Nanobody side chains at a helical face of an LprI family protein

The surface covered by this nanobody was a helical face of a lysozyme inhibitor LprI family protein from Phyllobacteriaceae. It mixed acidic and basic side chains with exposed nonpolar ones and several glycines, which leave the helix backbone accessible. All structures and outcomes here were predicted by a model, and none was measured.

Target sequence: MIVALFDRPDERSKPMRAIAIAIPALFSVMPAFASNWYEGDYQRCADEDTTVDIVMCVGGLHEEWDARLNAAYRTAIEPLEGERRTQFRDVQRAWIAYRDANCGYYRSGEGTIAAIEGNVCMFALTRDRAEELEMLVGQ

Starting nanobody: EVQLVESGGGLVQAGGSLGLSCSASGLTDTSGPMGWYRQAPGKQREFVARIYSNGNTYYADTVKGRFTISRDNAKNTVYLQMNSLKPEDTAVYYCSSKSLFDPEYWGQGTLVTVSS

Predicted complex (target, then binder):
């Protein structure tokens, strides 16, 4: 992640996450928006011993946020009627389709890291949407 | 009308394996997650496993590493492979279809008994 060109007089070891994607120089190369996926609640899972344990721990985070998302959605749609209600439901349906497709893309990647990336994608996108809806309904 | 039909339950020795399946019909939103819950005598129903149509899976801590959920999207069928079974796994296992846009649906359950 992280691009590209990092070797100069000022090159230094980047702060490493637990795992050690330690490289005499790499990067990358995670995009800025992907990096918030590994912040906050994810840190409760960062010290797990194995890939399977990380995947399972992140699955629990997703379940917690799924419950919050569903509650916020039900609160938001309850007072809506007619075209506004239909629009809001359609927006949420489109968002679910996007999340599932995007996270399916990461899950189908190469190597054992893909299971982690798929679950982290599900957790982080669900968290972000839940927070968005909670703000919408004043929670 | 939505129907979820479980099959595959039965009696198995501790340490053995058993596979469950659940066929769903009549769902209006077939992209929603499906899963398994179980209820032992005298206990509350508890979550076992869930799978999304994109293949992402989630498990209860009590079955971690022993159970595997899988899904055939074309058949609207979800499977639960249970390995290294323990007497504590004895329960009625229920298939569930959870969708934000529809009521939560449940099957009638299939009994799994693990003898020591």
């Amino acid at each position: 992640m992280i691009v590209a060109l990092f070797d100069r007089p000022d090159e230094r070891s980047k702060p490493m996450r637990a795992i050690a994607i330690a490289i005499p120089a790499l990067f990358s190369v995670m995009p800025a928006f992907a990096s918030n996926w590994y912040e906050g609640d994810y840190q409760r899972c960062a010290d797990e011993d194995t890939t399977v344990d990380i995947v399972m721990c992140v699955g629990g985070l997703h379940e917690e946020w799924d419950a919050r998302l569903n509650a916020a959605y039900r609160t938001a749609i309850e007072p809506l009627e007619g075209e506004r209600r239909t629009q809001f439901r359609d927006v949420q349906r489109a968002w679910i389709a996007y999340r599932d497709a995007n996270c399916g893309y990461y899950r189908s990647g190469e190597g054992t890291i893909a299971a982690i990336e798929g679950n982290v994608c599900m957790f982080a996108l669900t968290r972000d949407r839940a927070e968005e809806l909670e703000m919408l309904v004043g929670q | 009308e939505v129907q979820l039909v479980e099959s595959g339950g039965g009696l198995v020795q501790a340490g053995g394996s058993l596979g469950l399946s659940c066929s769903a019909s009549g769902l209006t939103d077939t992209s929603g997650p499906m899963g398994w819950y179980r209820q032992a005598p005298g206990k509350q129903r508890e979550f076992v496993a869930r799978i999304y149509s994109n293949g992402n899976t989630y498990y209860a801590d009590t079955v971690k590493g022993r159970f595997t959920i899988s899904r055939d999207n074309a058949k609207n069928t979800v499977y639960l492979q249970m390995n290294s079974l323990k007497p504590e796994d004895t329960a009625v296992y229920y298939c569930s279809s959870k969708s934000l846009f529809d009521p939560e649906y449940w099957g009638q359950g299939t009994l799994v008994t693990v003898s020591s």

Numbering is sequential along each chain and follows no antibody scheme. In the starting model, the binder's CDR2 lay across target residues including His62, Glu63, Arg107 and Met122. In CDR3, Leu100 rested on target Asn70 and Tyr73, and Phe101 lay against target Arg89, Gln92, Arg93 and Ile96. Every edit was to the binder, and each candidate was built on and compared with the baseline, meaning the best design up to that point.

Candidate 1 combined p.Ser53Thr with p.Leu100His and came out behind in the prediction. Binder Ser53 had made no consistent contact, whereas Leu100 had leaned on target Asn70 and Tyr73. The variant could not be placed reliably on the target. A polar imidazole may have been a poor substitute for leucine there, although the effects of the two edits could not be separated.

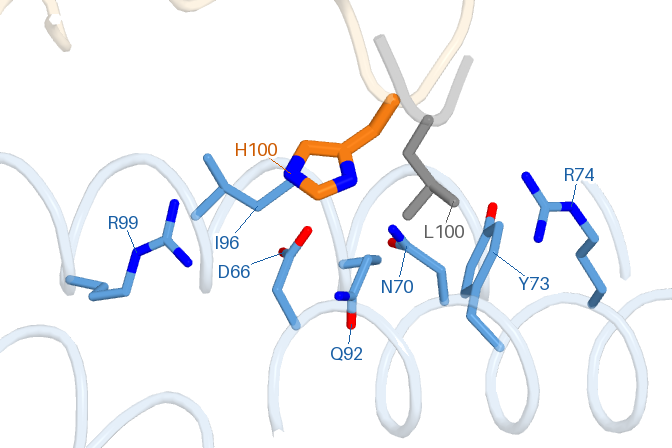
The p.Leu100His edit near target Asn70, Tyr73 and Ile96, with the old side chain in gray, the new one in orange and target residues in blue. Only one of the repeated predictions is pictured each time, with dashes for its possible hydrogen bonds; some don't hold up in repeat predictions, and the text doesn't count them.

Candidate 2, carrying p.Tyr59Arg and p.Leu100Arg, came out behind the baseline. The original side chains had packed against target Met56 and against Asn70 and Tyr73, respectively, and no dependable binding mode emerged without them. Both edits put a positive charge at a packing contact, where shedding its water could be costly.

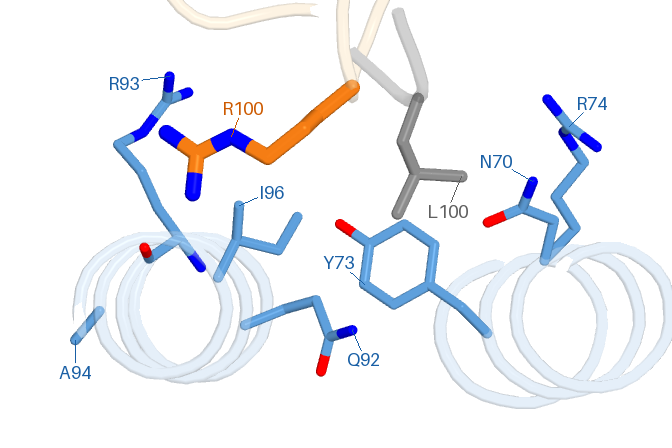
The p.Leu100Arg variant laid onto the earlier pose, near target Tyr73, Arg74 and Arg93.

With p.Asn54Thr and p.Asn56Tyr, candidate 3 fell behind in the prediction. Both binder asparagines had hydrogen-bonded to the target backbone, Asn54 at Asp100 and Asn56 at Gly118. Such bonds depend on reach and angle, which a branched threonine or a bulky tyrosine might not reproduce. The new complex was too uncertain to show whether either did.

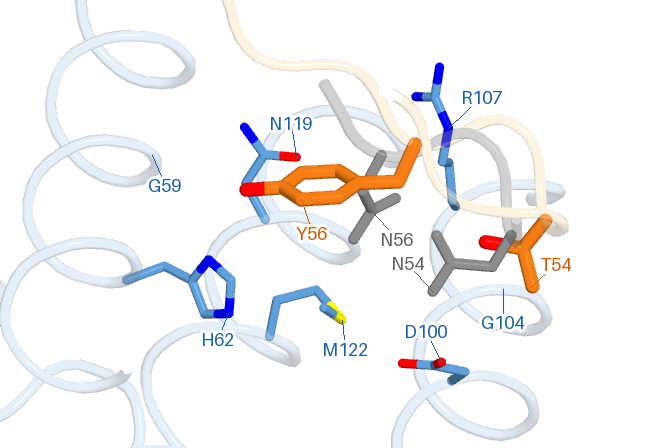
The p.Asn56Tyr and p.Asn54Thr edits among target Asp100, Arg107, Asn119 and Met122.

Candidate 4 paired p.Tyr52Phe with p.Asn56Leu, and the prediction put it behind. Binder Tyr52 had hydrogen-bonded to target His62, and binder Asn56 to the backbone of target Gly118. The replacements kept roughly the same shapes but removed the polar groups. No trustworthy arrangement resulted, suggesting that shape alone was not enough in this part of CDR2.

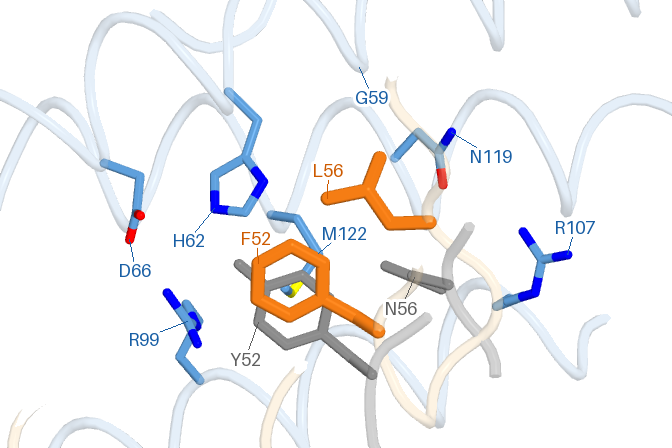
Target His62, Asn119 and Met122 around p.Asn56Leu and p.Tyr52Phe.

Candidate 5 introduced p.Asp29Asn and p.Tyr52Glu and came out behind. Binder Asp29 had only grazed target Arg93, while the Tyr52 ring had covered target His62 and Met122. Trading that ring for a carboxylate seemed the likelier problem, but with two edits and an unresolved placement this remained an inference.

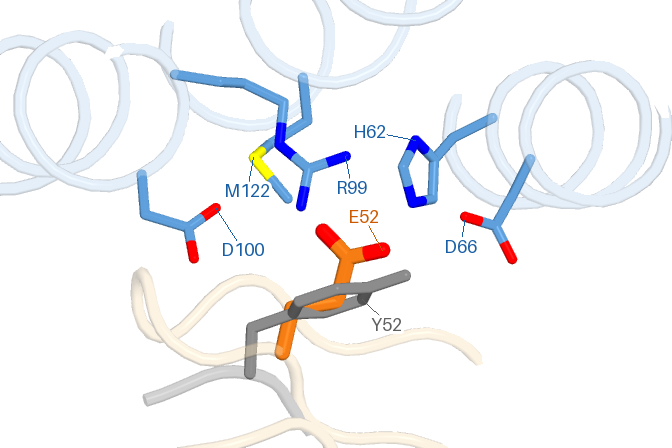
The p.Tyr52Glu variant superimposed on the earlier pose, beside target His62, Asp66 and Met122.

Candidate 6 carried p.Asn56His and p.Leu100Met and came out far ahead in the prediction. Binder His56 gave up the asparagine's bond to the target Gly118 backbone, but it hydrogen-bonded to and packed against target Asn119 while staying on Met122. Binder Met100 kept the contacts with target Asn70 and Tyr73 and extended to Leu69, Gln92 and Ile96. Methionine is longer and more flexible than leucine, which probably let it fill more of this partly nonpolar patch.

Nearby, binder Tyr58 exchanged a contact with target His62 for one with Gly60, and binder Tyr59 left target Met56. This comparison alone could not divide the credit between the edits, and both passed into the new baseline.

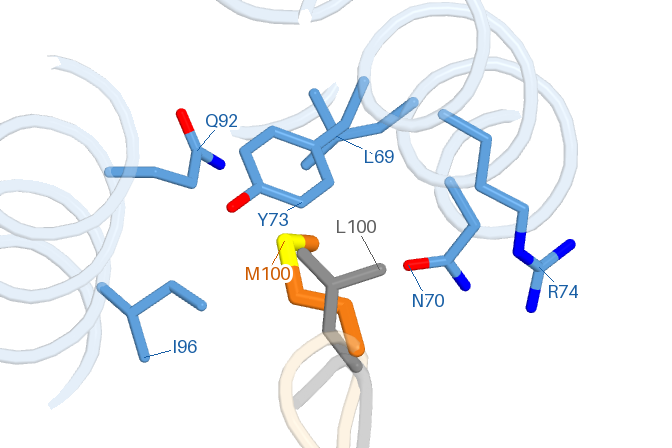
The p.Leu100Met edit among target Leu69, Asn70, Tyr73, Gln92 and Ile96.

Candidate 7, p.Arg50His alone, came out ahead and became the baseline. The arginine's salt bridge with target Glu63 gave way to a hydrogen bond from histidine. Binder His56 gained a hydrogen bond and packing with target Arg107, which lost its bond to the backbone of binder Gly55. A salt bridge between binder Lys98 and target Asp66 also disappeared. The shorter side chain may have let CDR2 settle more comfortably, so that overall fit outweighed the lost charge pairs.

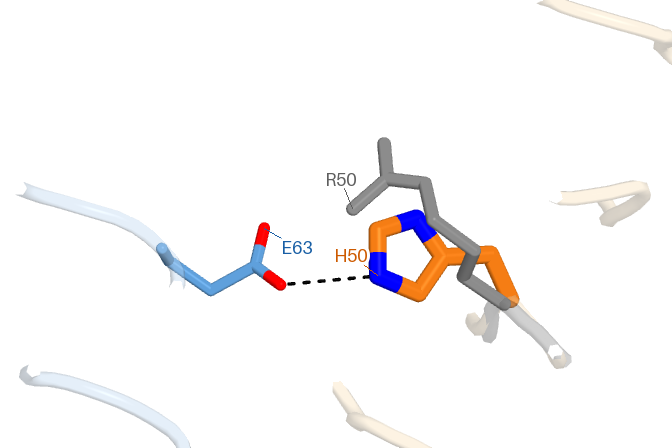
The p.Arg50His edit next to target Glu63.

The edit in candidate 8 was p.Met100Phe, and it came out about level with the baseline. Phenylalanine touched the same target residues as methionine (Leu69, Asn70, Tyr73, Gln92 and Ile96), and binder Ser31 picked up a contact with target Ile96. The patch apparently accepted either a flexible chain or a ring, provided it was nonpolar and reached far enough. Methionine was retained.

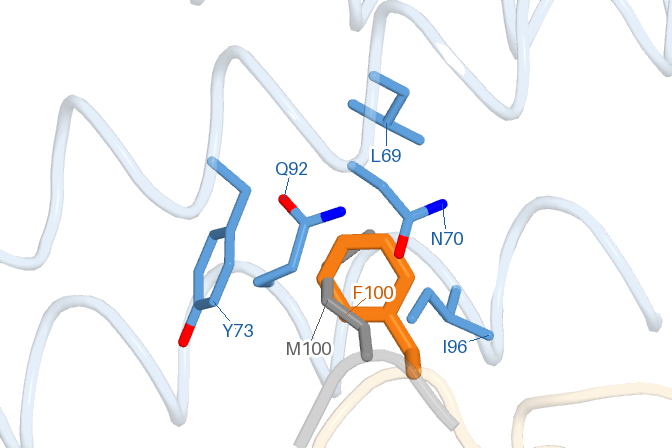
Target Leu69, Tyr73, Gln92 and Ile96 surrounding p.Met100Phe.

Candidate 9 made the single edit p.Tyr52Phe and landed far behind in the prediction. In this baseline, binder Tyr52 had packed against target His62 and Met122, something phenylalanine should also manage, yet the variant found no convincing position. The result pointed to the hydroxyl, the only group removed. Its hydrogen bond to target His62 in the starting model was no longer evident in the baseline, so the contacts did not explain the loss.

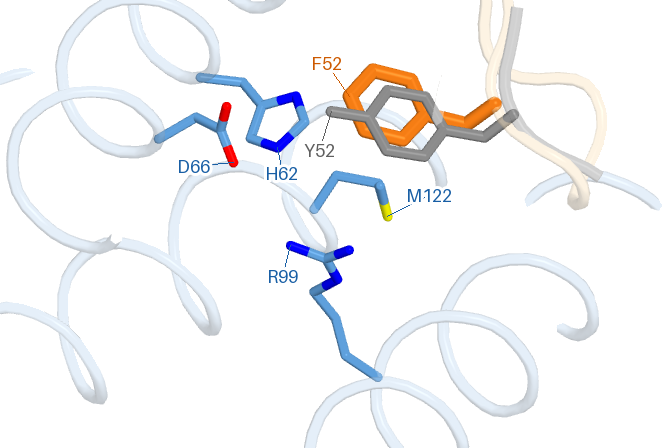
The p.Tyr52Phe edit with target His62, Asp66, Arg99 and Met122.

In candidate 10, p.His56Asn restored the starting residue and came out far behind. The asparagine still touched target Met122 but lacked histidine's hydrogen bonds to target Arg107 and Asn119. Binder Gly55 regained its backbone bond to target Arg107, and binder Tyr58 lost target Gly60. This reversion isolated the value of binder His56, whose ring probably suited the site by offering a flat packing face along with hydrogen-bonding nitrogens.

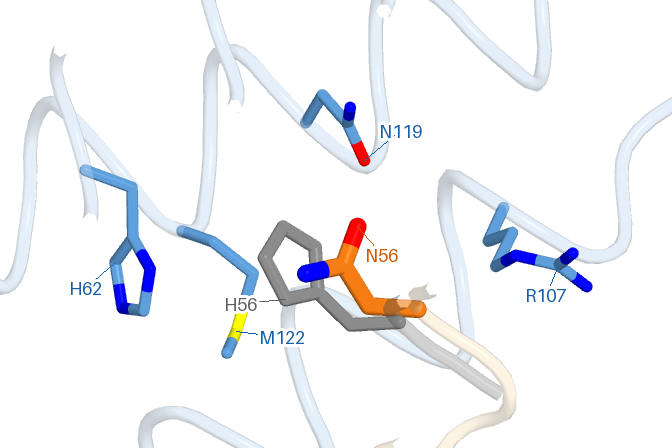
The p.His56Asn edit near target His62, Arg107, Asn119 and Met122.

Candidate 11 joined p.Tyr52Glu to p.Phe101Pro and trailed far behind the baseline. Two binder rings went at once, one from target His62 and Met122, the other from target Tyr73, Arg89, Gln92, Arg93 and Ile96. Proline also restricts the backbone and could have reshaped CDR3. The model offered no reliable complex, and either edit might have been responsible.

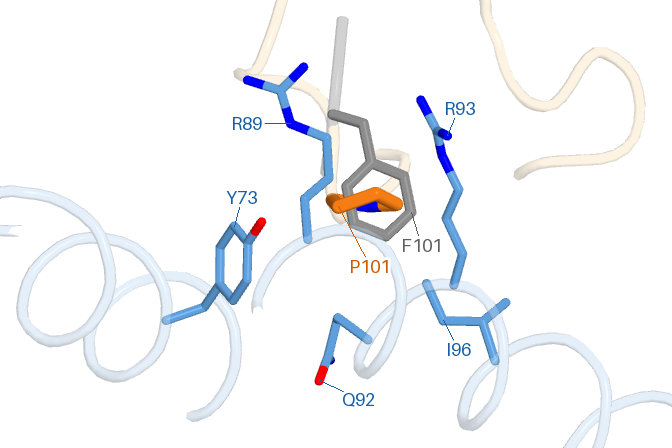
The p.Phe101Pro edit against target Tyr73, Arg89, Arg93 and Ile96.

For candidate 12, p.Tyr58Lys and p.Ser99Gly together came out far behind in the prediction. Binder Tyr58 had lain across target Met56, Gly59, Gly60 and Glu63, while binder Ser99 had merely brushed target Arg74. Adjacent glycines leave a flat spot on a helix that plausibly suits a ring better than a lysine. The new glycine may also have loosened CDR3, but the docking was too uncertain to tell.

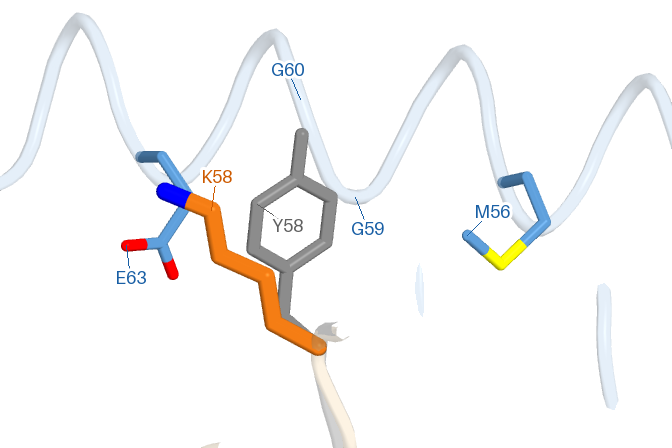
The p.Tyr58Lys variant overlaid on the earlier pose, with target Met56, Gly59, Gly60 and Glu63.

Candidate 13 contained p.Asn54Arg and p.Gly55His, and it finished far behind. Binder Asn54 had bonded to the backbone of target Asp100, and binder Gly55 had sat just within reach of target Arg107. No clear binding mode survived. Two large side chains may have crowded this close approach, and glycine can adopt turn conformations that are awkward for other residues.

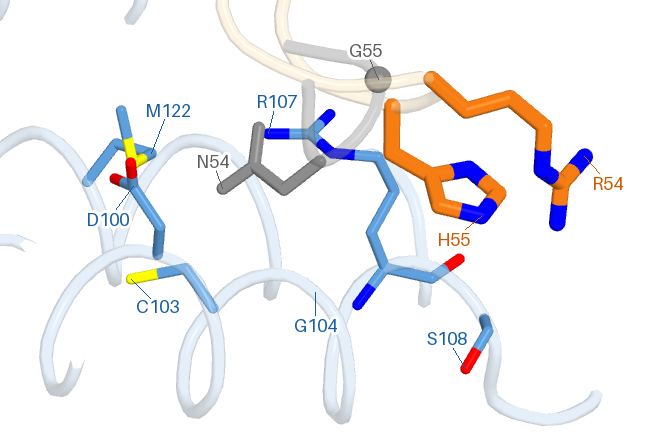
The variant with p.Asn54Arg and p.Gly55His laid onto the earlier pose, near target Asp100, Gly104 and Arg107.

With p.Asp29Ser and p.Tyr58Phe, candidate 14 came out far behind. In this baseline, binder Asp29 had formed a salt bridge with target Arg93, which serine could not replace. Phenylalanine kept the ring that had covered target Gly59 and Gly60 but dropped its hydroxyl. Since the variant's placement was doubtful, the missing charge, the missing hydroxyl or both could have mattered.

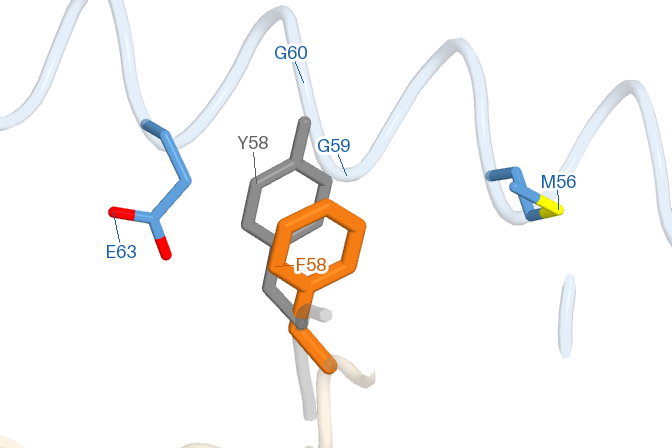
Target Met56, Gly59, Gly60 and Glu63 beside p.Tyr58Phe.

Candidate 15 combined p.Thr30Ser and p.Met100Leu, and the prediction placed it behind. Binder position 30 made no lasting contact either way. Leucine at binder position 100 held on to target Asn70 and Tyr73 but lost Leu69, Gln92 and Ile96, while binder Tyr59 returned to target Met56. The smaller footprint was the likeliest cause, consistent with the wider reach of both methionine and phenylalanine, though an effect of the CDR1 edit was not excluded.

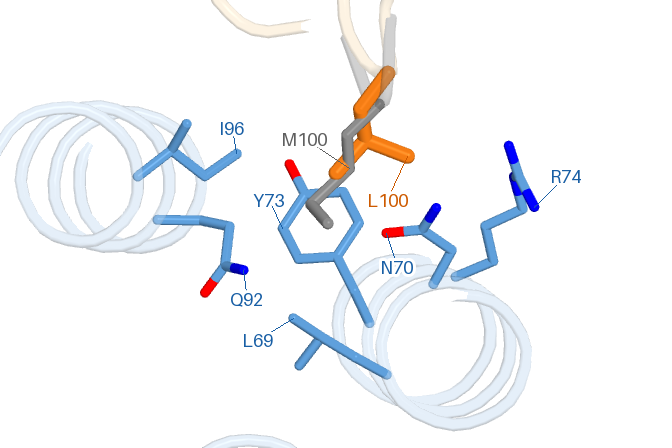
The p.Met100Leu edit with target Leu69, Asn70, Tyr73, Gln92 and Ile96.

Candidate 16, p.His56Asp, came out far behind in the prediction. The aspartate packed against target Arg107 and formed a salt bridge with it, and the backbone of binder Ser99 gained a hydrogen bond to target Arg74. However, histidine's contacts with target Asn119 and Met122 were gone. Pairing with one charged neighbor was apparently worth less than engaging several sides of the site.

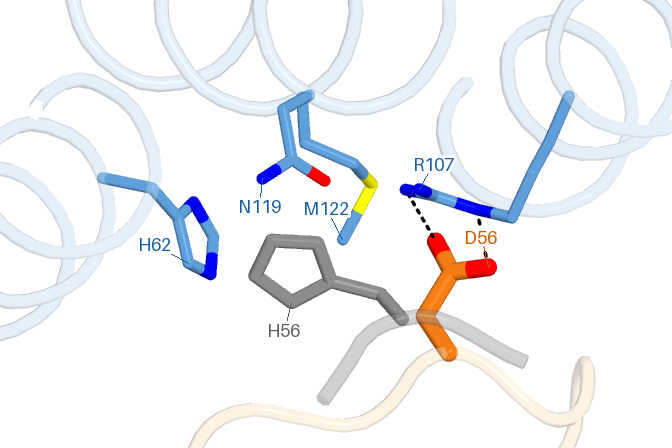
The p.His56Asp edit among target His62, Arg107, Asn119 and Met122.

Candidate 17 brought in p.Thr57His and p.Phe101Leu and came out ahead. Binder Thr57 had lacked a stable partner, whereas His57 hydrogen-bonded to target Arg107, against which binder His56 no longer packed. Binder Leu101 kept all of phenylalanine's packing partners and added a backbone hydrogen bond to target Arg89. Binder Asp102 also formed a salt bridge with that arginine, and binder Ser31 met target Ile96. The smaller leucine may have let CDR3 draw closer, but the new histidine bond could equally have driven the gain. Both edits entered the baseline.

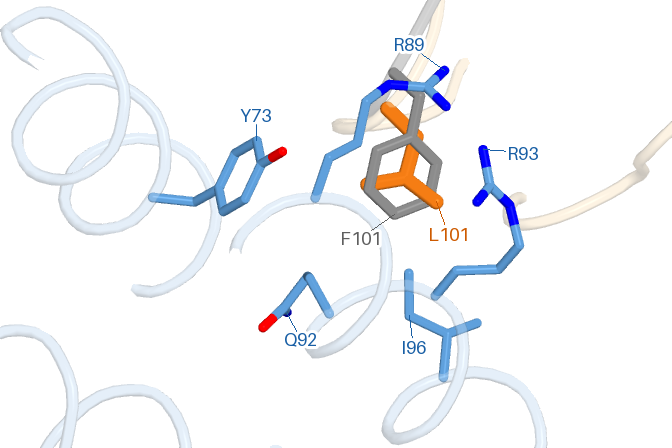
The p.Phe101Leu edit beside target Tyr73, Arg89, Gln92, Arg93 and Ile96.

Candidate 18 carried only p.Asn54Asp and fell far behind in the prediction. Binder Asn54 had packed against target Asp100 and hydrogen-bonded to its backbone, and the variant could not be positioned with any assurance. Aspartate has nearly the same shape, but it cannot normally donate a hydrogen bond to a backbone carbonyl, and it would bring a negative charge next to an acidic residue. Either effect could account for the result.

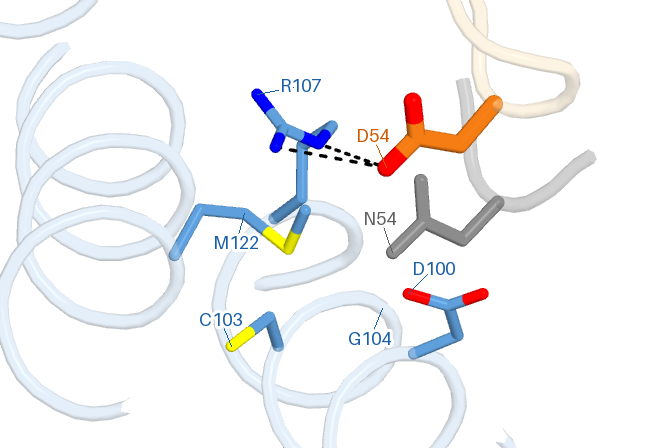
The p.Asn54Asp edit near target Asp100, Cys103, Gly104 and Arg107.

The best design overall was candidate 17, which had accumulated p.Arg50His, p.Asn56His, p.Thr57His, p.Leu100Met and p.Phe101Leu. It came out far ahead of the starting nanobody, and its interface was predicted with confidence.

Final nanobody: EVQLVESGGGLVQAGGSLGLSCSASGLTDTSGPMGWYRQAPGKQREFVAHIYSNGHHYYADTVKGRFTISRDNAKNTVYLQMNSLKPEDTAVYYCSSKSMLDPEYWGQGTLVTVSS

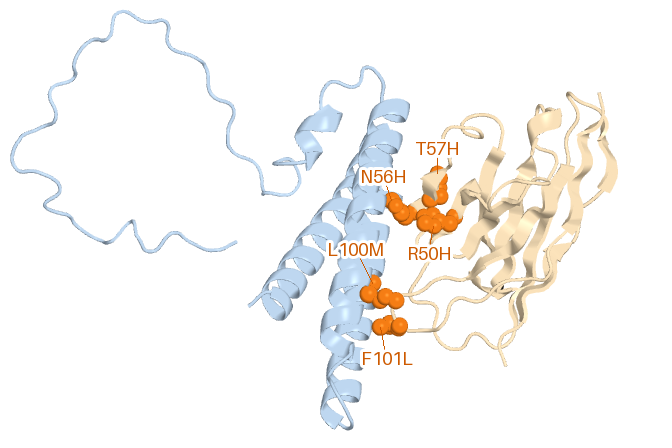
The whole final complex, with the target in pale blue, the binder in pale orange and the side chains that differ from the start as orange spheres.

For this target, the predictions favored a CDR3 that spread nonpolar side chains over the patch around target Tyr73 and Ile96. Binder position 100 did best with methionine or phenylalanine, both of which reached target Leu69, Gln92 and Ile96. Leucine was sufficient at binder position 101, at least alongside His57. At the edge of that patch, binder Asp102 and Asp29 paired with target Arg89 and Arg93.

In CDR2, the predictions favored side chains that combined close packing with hydrogen-bonding ability. The clearest cases were the binder's Tyr52 against target His62 and Met122, its neutral Asn54 at the backbone of target Asp100, its His56 beside target Asn119 and Met122, and its His50 facing target Glu63. Binder His57 near target Arg107 and binder Tyr58 over the target's glycine pair belonged to the same arrangement, though they were only changed alongside other residues.

The changes most clearly disfavored in the binder were removing the Tyr52 hydroxyl, putting aspartate at position 54 or 56, and returning position 56 to asparagine. Paired edits gave weaker warnings against histidine or arginine at position 100, proline at 101 and bulky residues at 54 and 55. Neither a similar shape nor a new salt bridge was enough, by itself, to preserve predicted binding.